Substitutions in a minibinder against a nucleotidyltransferase

The target is a nucleotidyltransferase, or possibly one domain of it.

Target sequence: MVKHKGFIAGGCFKNILSGERVKDIDVFFENEVDFLEAVDLFNSDDLVKEGWKFKYRNEKVCAFQKEGEKTWIELIQSEFGTPEEILRSFDFTVAKMAYFKKEVESEGRSKVEYTILHHPNFFEHLHMKRLVIDENIPFPISTWERTYRYAKYGYKMCRETKKKLLDAIRNTTPSENDLSMYNVGGWD

The site combines an exposed strand edge, around target Y114 to H118, with a largely hydrophobic surface that includes target I8, F13, I16, L17, Y99 and F123. The 63-residue binder pairs its first strand with that edge and lays its third helix across the surface.

Starting binder: MYYTYTMTEEEIKEAKKKQKDEKERAKKIRKDMEKGELTEEELKKLDKKAITLIFMVLVKYGF

Structure prediction before any mutation:
């Protein structure tokens, strides 16, 4: 029943909850072996017969798209970790939601359970359209760029987050990789 | 401490039987949240509806 060990995290949840089309579904993995197995699955004859097509791969992502649909599945290889570890690496609390499944055994039977893991303030900040960073800013320039994208959806930073981000940017020496599309905190 | 919500595949299928349009369900959730002056209990109910909607949309991707 469970085909791969990936979990969904990041920006698609905001799209679902706003009634917008889900453009990209970003799938993370605990380790590289699980990632490679998922790539093999999406290239398998069964999924190709269902209409899944490979689109591209780079050092951060391997992407697939189902024929006749605009939604992309992006398999992420730029970071590995448990769902909680991945969410803790994200910048904004409104990006901190993950969806995954696992097989559990109960009374000698295997069944599938689905779990959503989210930051305690995810819904509050989503409803308020408030950008809050309460943990890490590993890539401050990328986080700064993402504030512009979120502003188009009506999100605004709280005062504490503004101070934190400005301080983090002041201590940064920018490099060509700072504007990477798929950095640790970069989900819209 | 992060929060979790869990549903079985059977519970998700049962929830899907009650829903006709995912977009309209999302609009209703947003409209109800924008009414203002919601109690904590009302907010918890809306959050649970939002969680259920996420399960219903994403289960089809086989993750």
């Amino acid at each position: 029943m469970v085909k791969h060990k990936g979990f969904i995290a990041g920006g698609c949840f905001k799209n679902i909850l706003s009634g917008e089309r889900v453009k990209d579904i970003d799938v993370f993995f605990e380790n590289e072996v699980d990632f490679l197995e998922a790539v093999d699955l999406f290239n398998s004859d069964d999924l190709v017969k269902e209409g899944w097509k490979f689109k591209y791969r780079n050092e951060k992502v391997c992407a697939f798209q189902k024929e006749g649909e605009k939604t992309w599945i992006e398999l992420i290889q730029s970071e590995f970790g448990t769902p909680e570890e991945i969410l803790r690496s994200f910048d904004f609390t409104v990006a901190k939601m993950a969806y995954f499944k696992k097989e559990v055994e109960s009374e000698g039977r295997s069944k599938v359970e689905y779990t959503i893991l989210h930051h305690p303030n995810f819904f509050e900040h989503l409803h308020m359209k408030r950008l809050v960073i309460d943990e890490n800013i590993p890539f401050p320039i990328s986080t700064w760029e993402r504030t512009y994208r979120y502003a188009k959806y009506g999100y605004k930073m709280c005062r504490e987050t503004k101070k934190k981000l400005l301080d983090a940017i002041r201590n940064t020496t920018p490099s060509e990789n700072d504007l990477s599309m798929y950095n640790v905190g970069g989900w819209d | 401490m992060y929060y979790t919500y869990t549903m079985t595949e059977e519970e998700i299928k049962e929830a899907k039987k009650k829903q006709k349009d995912e977009k309209e369900r999302a609009k209703k959730i947003r409209k109800d949240m924008e009414k203002g002056e919601l109690t904590e209990e009302e907010l918890k109910k809306l959050d649970k509806k939002a969680i259920t909607l996420i399960f219903m949309v994403l289960v089809k991707y086989g993750f």

All structures are computed, and every verdict on binding comes from a predicted score for the interface, not from measurement. Each design modifies the running best, initially the starting binder. Substituted positions are always the binder's.

1. The first design changes I to P at position 54 and F to I at position 63. I54, in the third helix, touches target F13, L17, M97 and I116, and the terminal F63 touches target H4, I8, V27, F42 and I73. Predicted affinity falls sharply. P54 meets target F13, I16 and Y99, while I63 reaches only I8, I25 and I73. Proline may distort the helix, and isoleucine may underfill the ring's space.

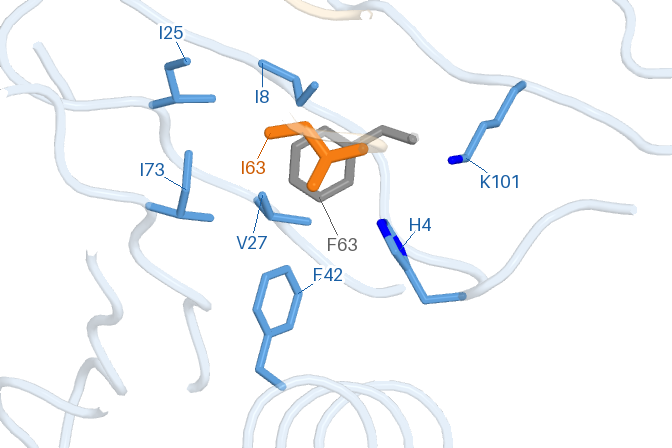
F to I at position 63 beside target H4, I8, I25, V27, F42 and I73, with the old side chain gray, the new one orange and target residues blue. Only one of the repeated predictions is pictured each time, with dashes for its possible hydrogen bonds; the text follows the consensus of the predictions, so the two can differ.

2. T to Y at position 6 accompanies F to L at position 55. On the strand, T6 touches target E113 and hydrogen-bonds to T115; on the third helix, F55 contacts target Y99, Y114, T115 and I116. The design is a better predicted binder and becomes the running best. Y6 rests against target E113 and T115, and L55 keeps all of phenylalanine's partners but T115. The smaller leucine may fit more easily, though this pair alone cannot assign credit.

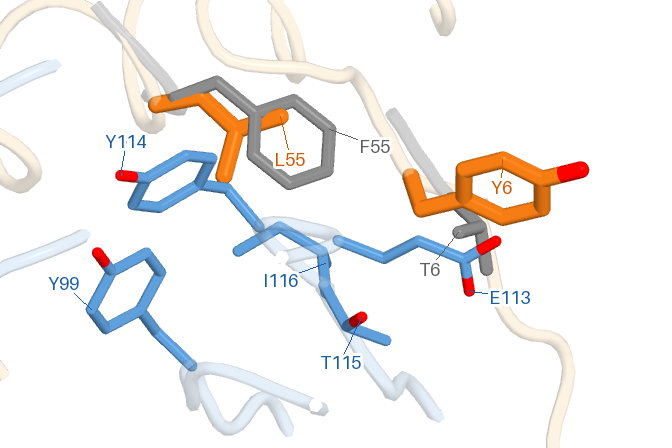
F to L at position 55 and T to Y at position 6, with target Y99 and E113 to I116.

3. The substitutions are L to I at position 55 and V to R at position 59, both in the third helix. L55 contacts target Y99, Y114 and I116, and V59 touches target Y114. The result is far inferior by the score. Both new residues keep the same partners, so contacts do not explain the loss. Isoleucine's branch near the backbone may fit poorly, but neither change is isolated.

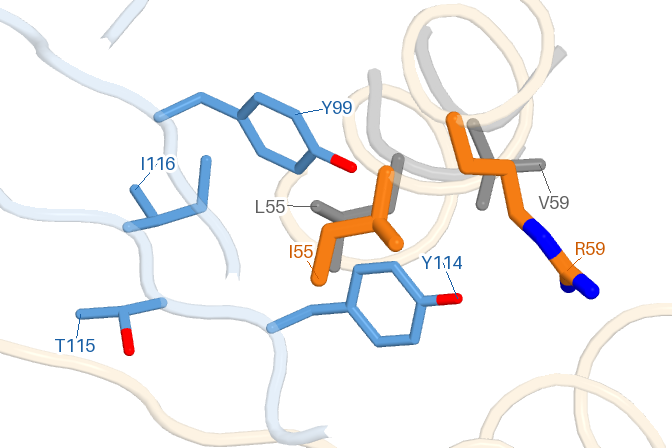
L to I at position 55 and V to R at position 59, with target Y99, Y114, T115 and I116.

4. Y to Q at position 3 replaces a strand residue that pairs backbones with target H118 and lies against H118 and P120. This is a much poorer predicted binder. Q3 retains those contacts, but the binder shifts on the target. Tyrosine's flat ring probably seats against histidine and proline better than a flexible amide does.

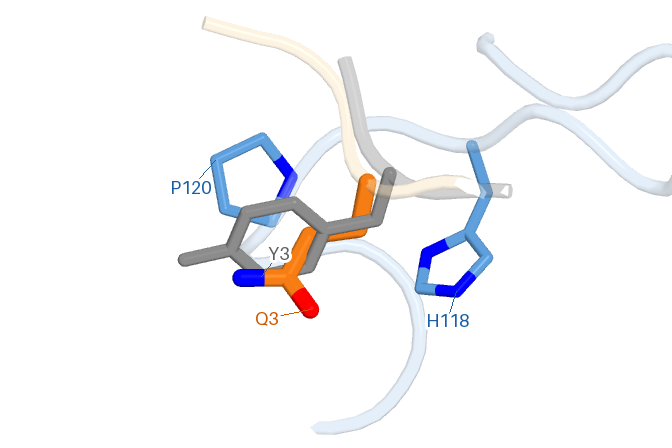
Y to Q at position 3, with target H118 and P120.

5. Y to T at position 6 restores the original residue in place of a ring touching target E113 and T115. Predicted affinity is about unchanged, and the running best stays. T6 touches only target E113. Since this design differs from the start only by L55, the gain in design 2 appears to come from leucine.

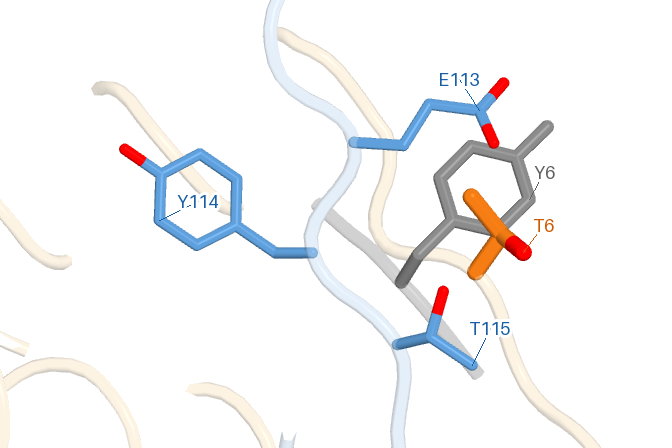
Y to T at position 6, with target E113, Y114 and T115.

6. D to Q at position 47 alters a third-helix residue lying against target F123. Predicted affinity rises, making this the running best. Q47 also touches target F123, and the distant binder Y2 gains hydrogen bonds to target K96 and the backbone of L87 and R88. A neutral amide plausibly costs less to bury beside an aromatic ring than a carboxylate.

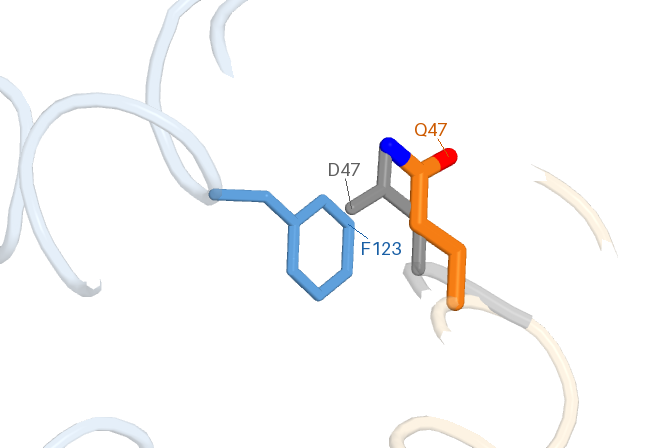
D to Q at position 47, with target F123.

7. Y to W at position 2 enlarges a loop residue that contacts target L87, R88 and L117 to H119, with hydrogen bonds to L87, R88 and K96. The design is about level by the score and is not kept. W2 loses those bonds but adds packing against target E84 and K96. The broader ring may compensate for the missing hydroxyl.

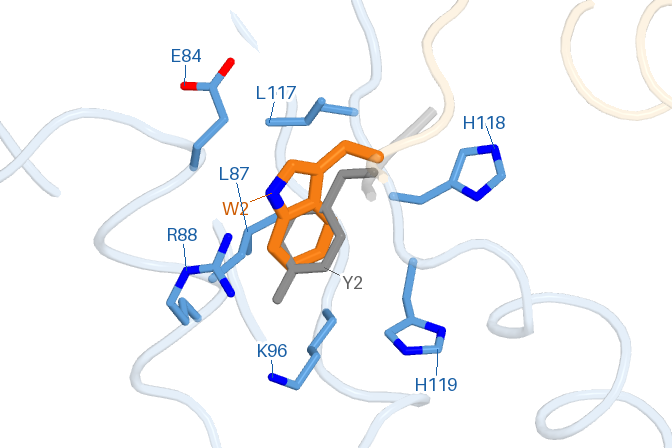
Y to W at position 2, with target E84, L87, R88, K96 and L117 to H119.

8. M to Y at position 7, in the strand, comes with I to W at position 12, in the first helix. Both old residues touch target Y114, and M7 also pairs backbones with it. Predicted affinity falls steeply. The new rings keep these contacts without adding partners, while binder K16 loses a hydrogen bond to target Y114. Crowding by either ring is a possible cause.

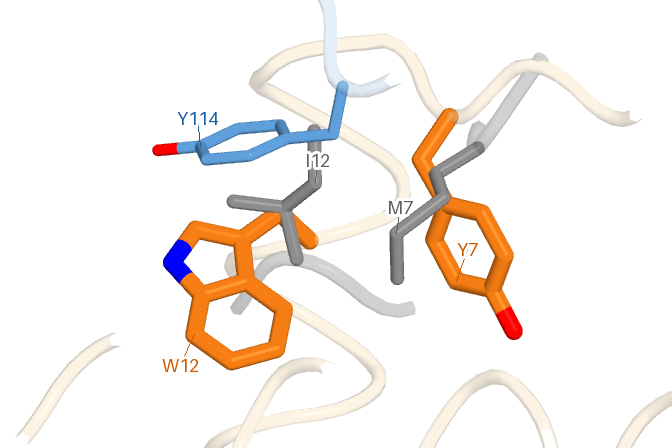
M to Y at position 7 and I to W at position 12, with target Y114.

9. A to Q at position 26 lengthens a second-helix residue that only grazes target I16 to G19. The design is a poorer predicted binder. Q26 finds no stable partner, and binder Y2 loses its backbone contacts at target L87 and R88. The longer side chain may disturb how the binder sits, though the contacts give no direct explanation.

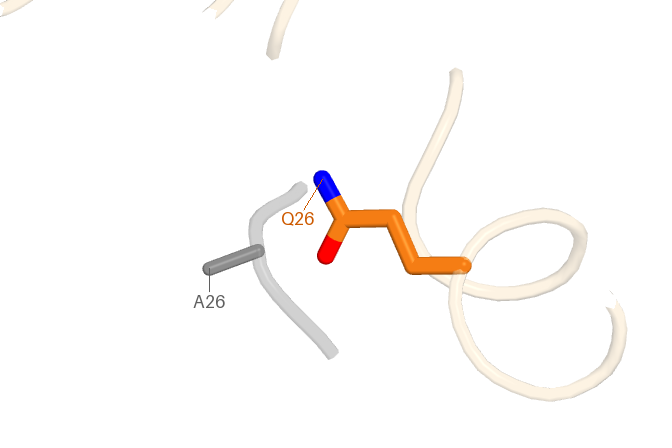
A to Q at position 26, with the old binder laid onto the new pose and no target residue close enough to draw.

10. Y to S at position 6 is paired with V to R at position 59. Y6 touches target E113 and T115, while V59 now has no lasting target contact. The design is superior by the score and becomes the running best. S6 hydrogen-bonds to target T115, and both R59 and binder E9 hydrogen-bond to target Y114. Polar partners may suit these hydroxyl-bearing residues, though the two contributions are not separated. Arginine's presence here makes isoleucine the likelier problem in design 3.

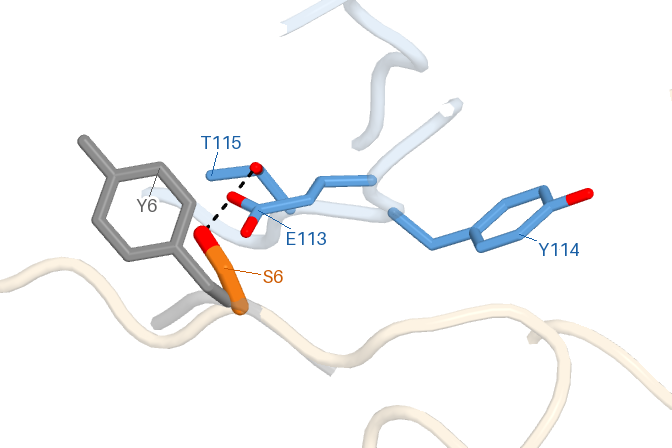
Y to S at position 6, with target E113, Y114 and T115.

11. Y to W at position 2 is tested on the new running best, where Y2 contacts target L87, R88, K96 and L117 to H119 and hydrogen-bonds to K96 and E135. Predicted affinity holds roughly steady, and tyrosine stays. W2 again exchanges hydrogen bonds for contact with target E84, suggesting that either ring can cover this patch.

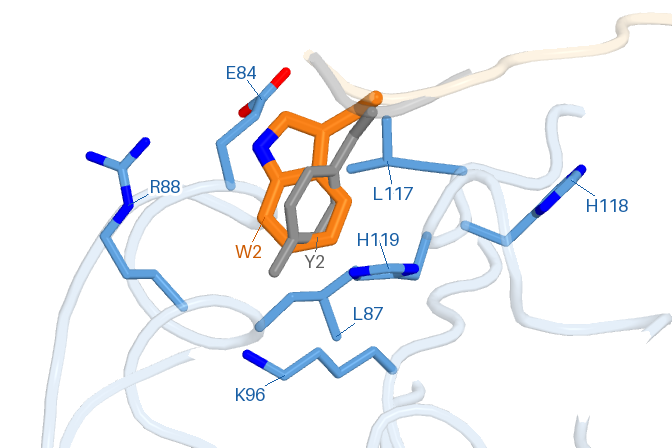
Y to W at position 2, with target E84, L87, R88, K96 and L117 to H119.

12. The substitutions are Y to W at position 3 and E to L at position 9. Y3 contacts target H118 and P120, and E9, in the first helix, touches and hydrogen-bonds to target Y114. The design is inferior by the score. W3 keeps tyrosine's contacts, whereas L9 touches target Y114 but cannot form the bond. Either that loss or the larger ring could be responsible.

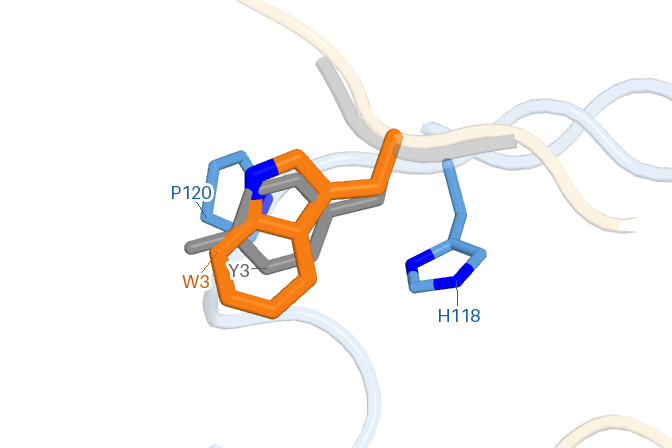
Y to W at position 3, with target H118 and P120.

13. A to G at position 50 removes a third-helix methyl group nestled against target L17 and F123. The outcome is a far poorer predicted binder. G50 only brushes target L17 and no longer reaches F123. Glycine probably leaves a hydrophobic gap and makes the helix less stable.

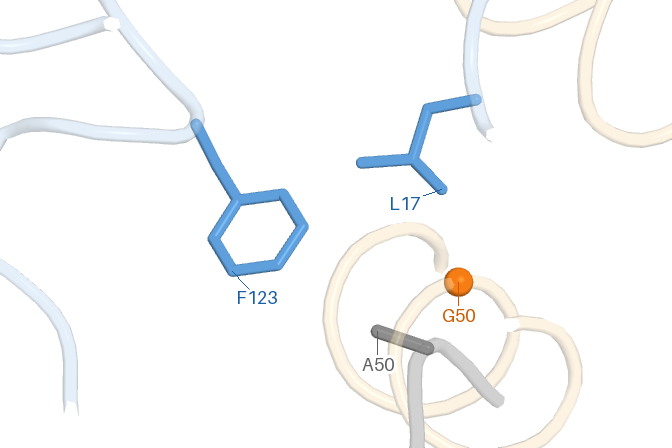
A to G at position 50, with target L17 and F123.

14. Y to M at position 61 alters the end of the third helix, where Y61 contacts target I25, W52, E69, T71 and I73 and hydrogen-bonds to T71. Predicted affinity falls. M61 touches only target I25 and T71 and loses the bond. This partly polar patch seems to suit a broad ring bearing a hydroxyl.

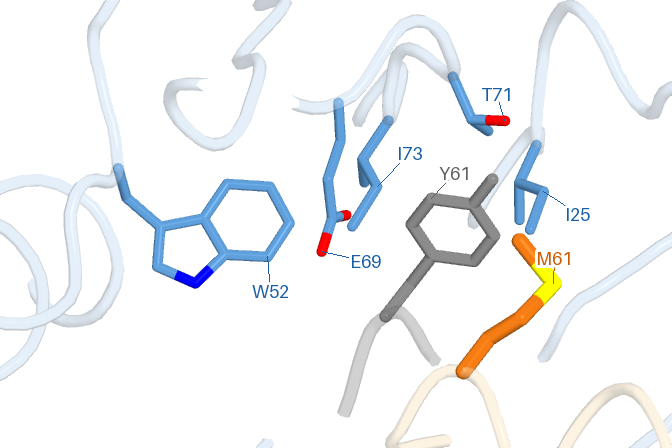
Y to M at position 61, with target I25, W52, E69, T71 and I73.

15. I to A at position 54 accompanies Y to L at position 61. I54 contacts target F13, L17 and Y99, and Y61 covers the patch just described. By the score, the design is inferior. A54 retains only target F13, and L61 scarcely reaches target I25. Reduced packing at either site may account for the decline.

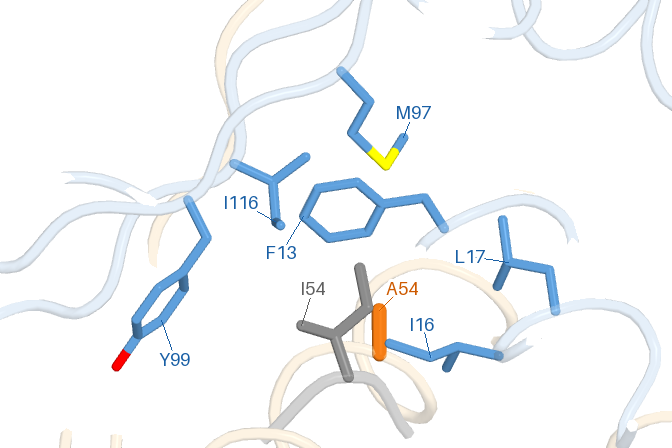
I to A at position 54, with target F13, I16, L17, M97, Y99 and I116.

16. Y to M at position 5 comes with I to V at position 51. Y5 pairs backbones with target I116 and rests against it, while I51, in the third helix, touches target Y114 to I116. The design is a comparable predicted binder and is not carried forward. M5 preserves both interactions, and V51 loses only target T115. Hydrophobic cover of target I116 apparently remains sufficient.

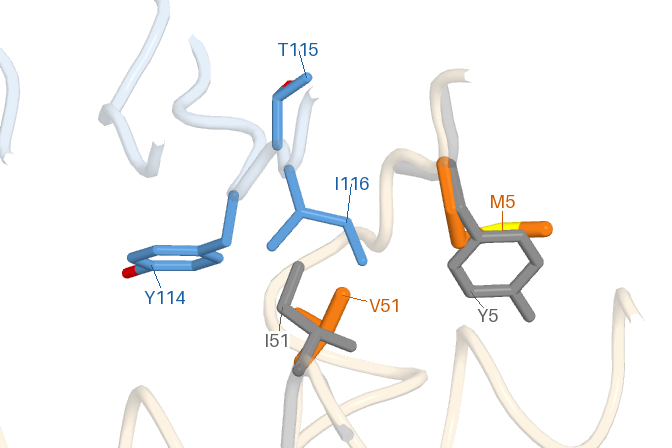
Y to M at position 5 and I to V at position 51, with target Y114, T115 and I116.

17. I to V at position 54 is combined with L to F at position 55. I54 touches target F13, L17 and Y99, and L55 touches target Y99 and Y114. Predicted affinity falls by a large margin. V54 trades target Y99 for I116, and F55 adds target T115 and I116, so more contacts need not mean a better fit. The result agrees with the earlier preference for leucine, although valine may contribute.

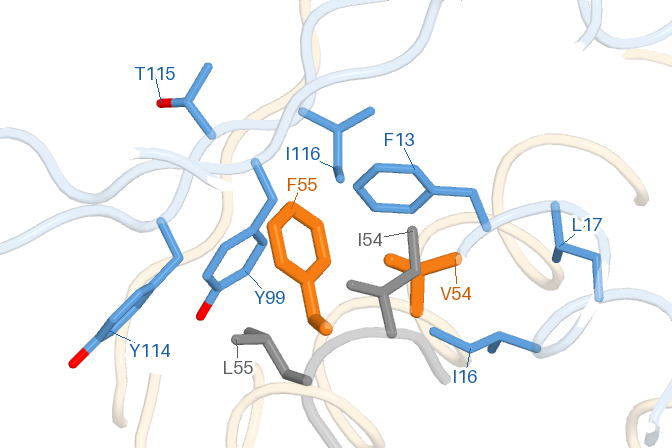
I to V at position 54 and L to F at position 55, with target F13, I16, L17, Y99 and Y114 to I116.

The overall best is design 10, a far better predicted binder than the start, with a confidently modelled interface. It carries T to S at position 6, D to Q at position 47, F to L at position 55 and V to R at position 59.

Final binder: MYYTYSMTEEEIKEAKKKQKDEKERAKKIRKDMEKGELTEEELKKLQKKAITLILMVLRKYGF

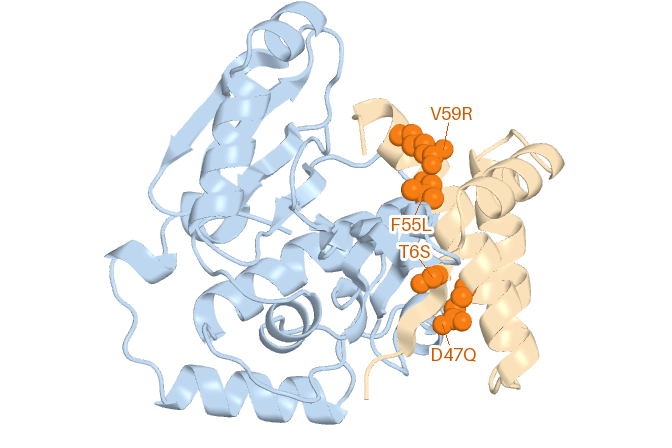
The final complex, with the target pale blue, the binder pale orange and side chains that differ from the start as orange spheres.

The predictions favor a binder strand that pairs through positions 3, 5 and 7 with target H118, I116 and Y114. Tyrosine is preferred at position 3, while position 2 accepts tyrosine or tryptophan. On the third helix, they favor neutral glutamine at 47, alanine at 50 against target L17 and F123, leucine at 55 beside target Y99 and Y114, and tyrosine at 61 reaching target T71. Evidence from paired substitutions, which is less certain, supports isoleucine at 54, phenylalanine at 63, and hydrogen bonds from binder S6 to target T115 and from binder E9 and R59 to target Y114. Methionine at 5 and valine at 51 are tolerated together.

The predictions disfavor glutamine at 3 or 26, aspartate at 47, glycine at 50, phenylalanine at 55 and methionine at 61. More tentatively, they argue against proline or smaller side chains at 54, isoleucine at 55, and bulky rings placed together at 7 and 12.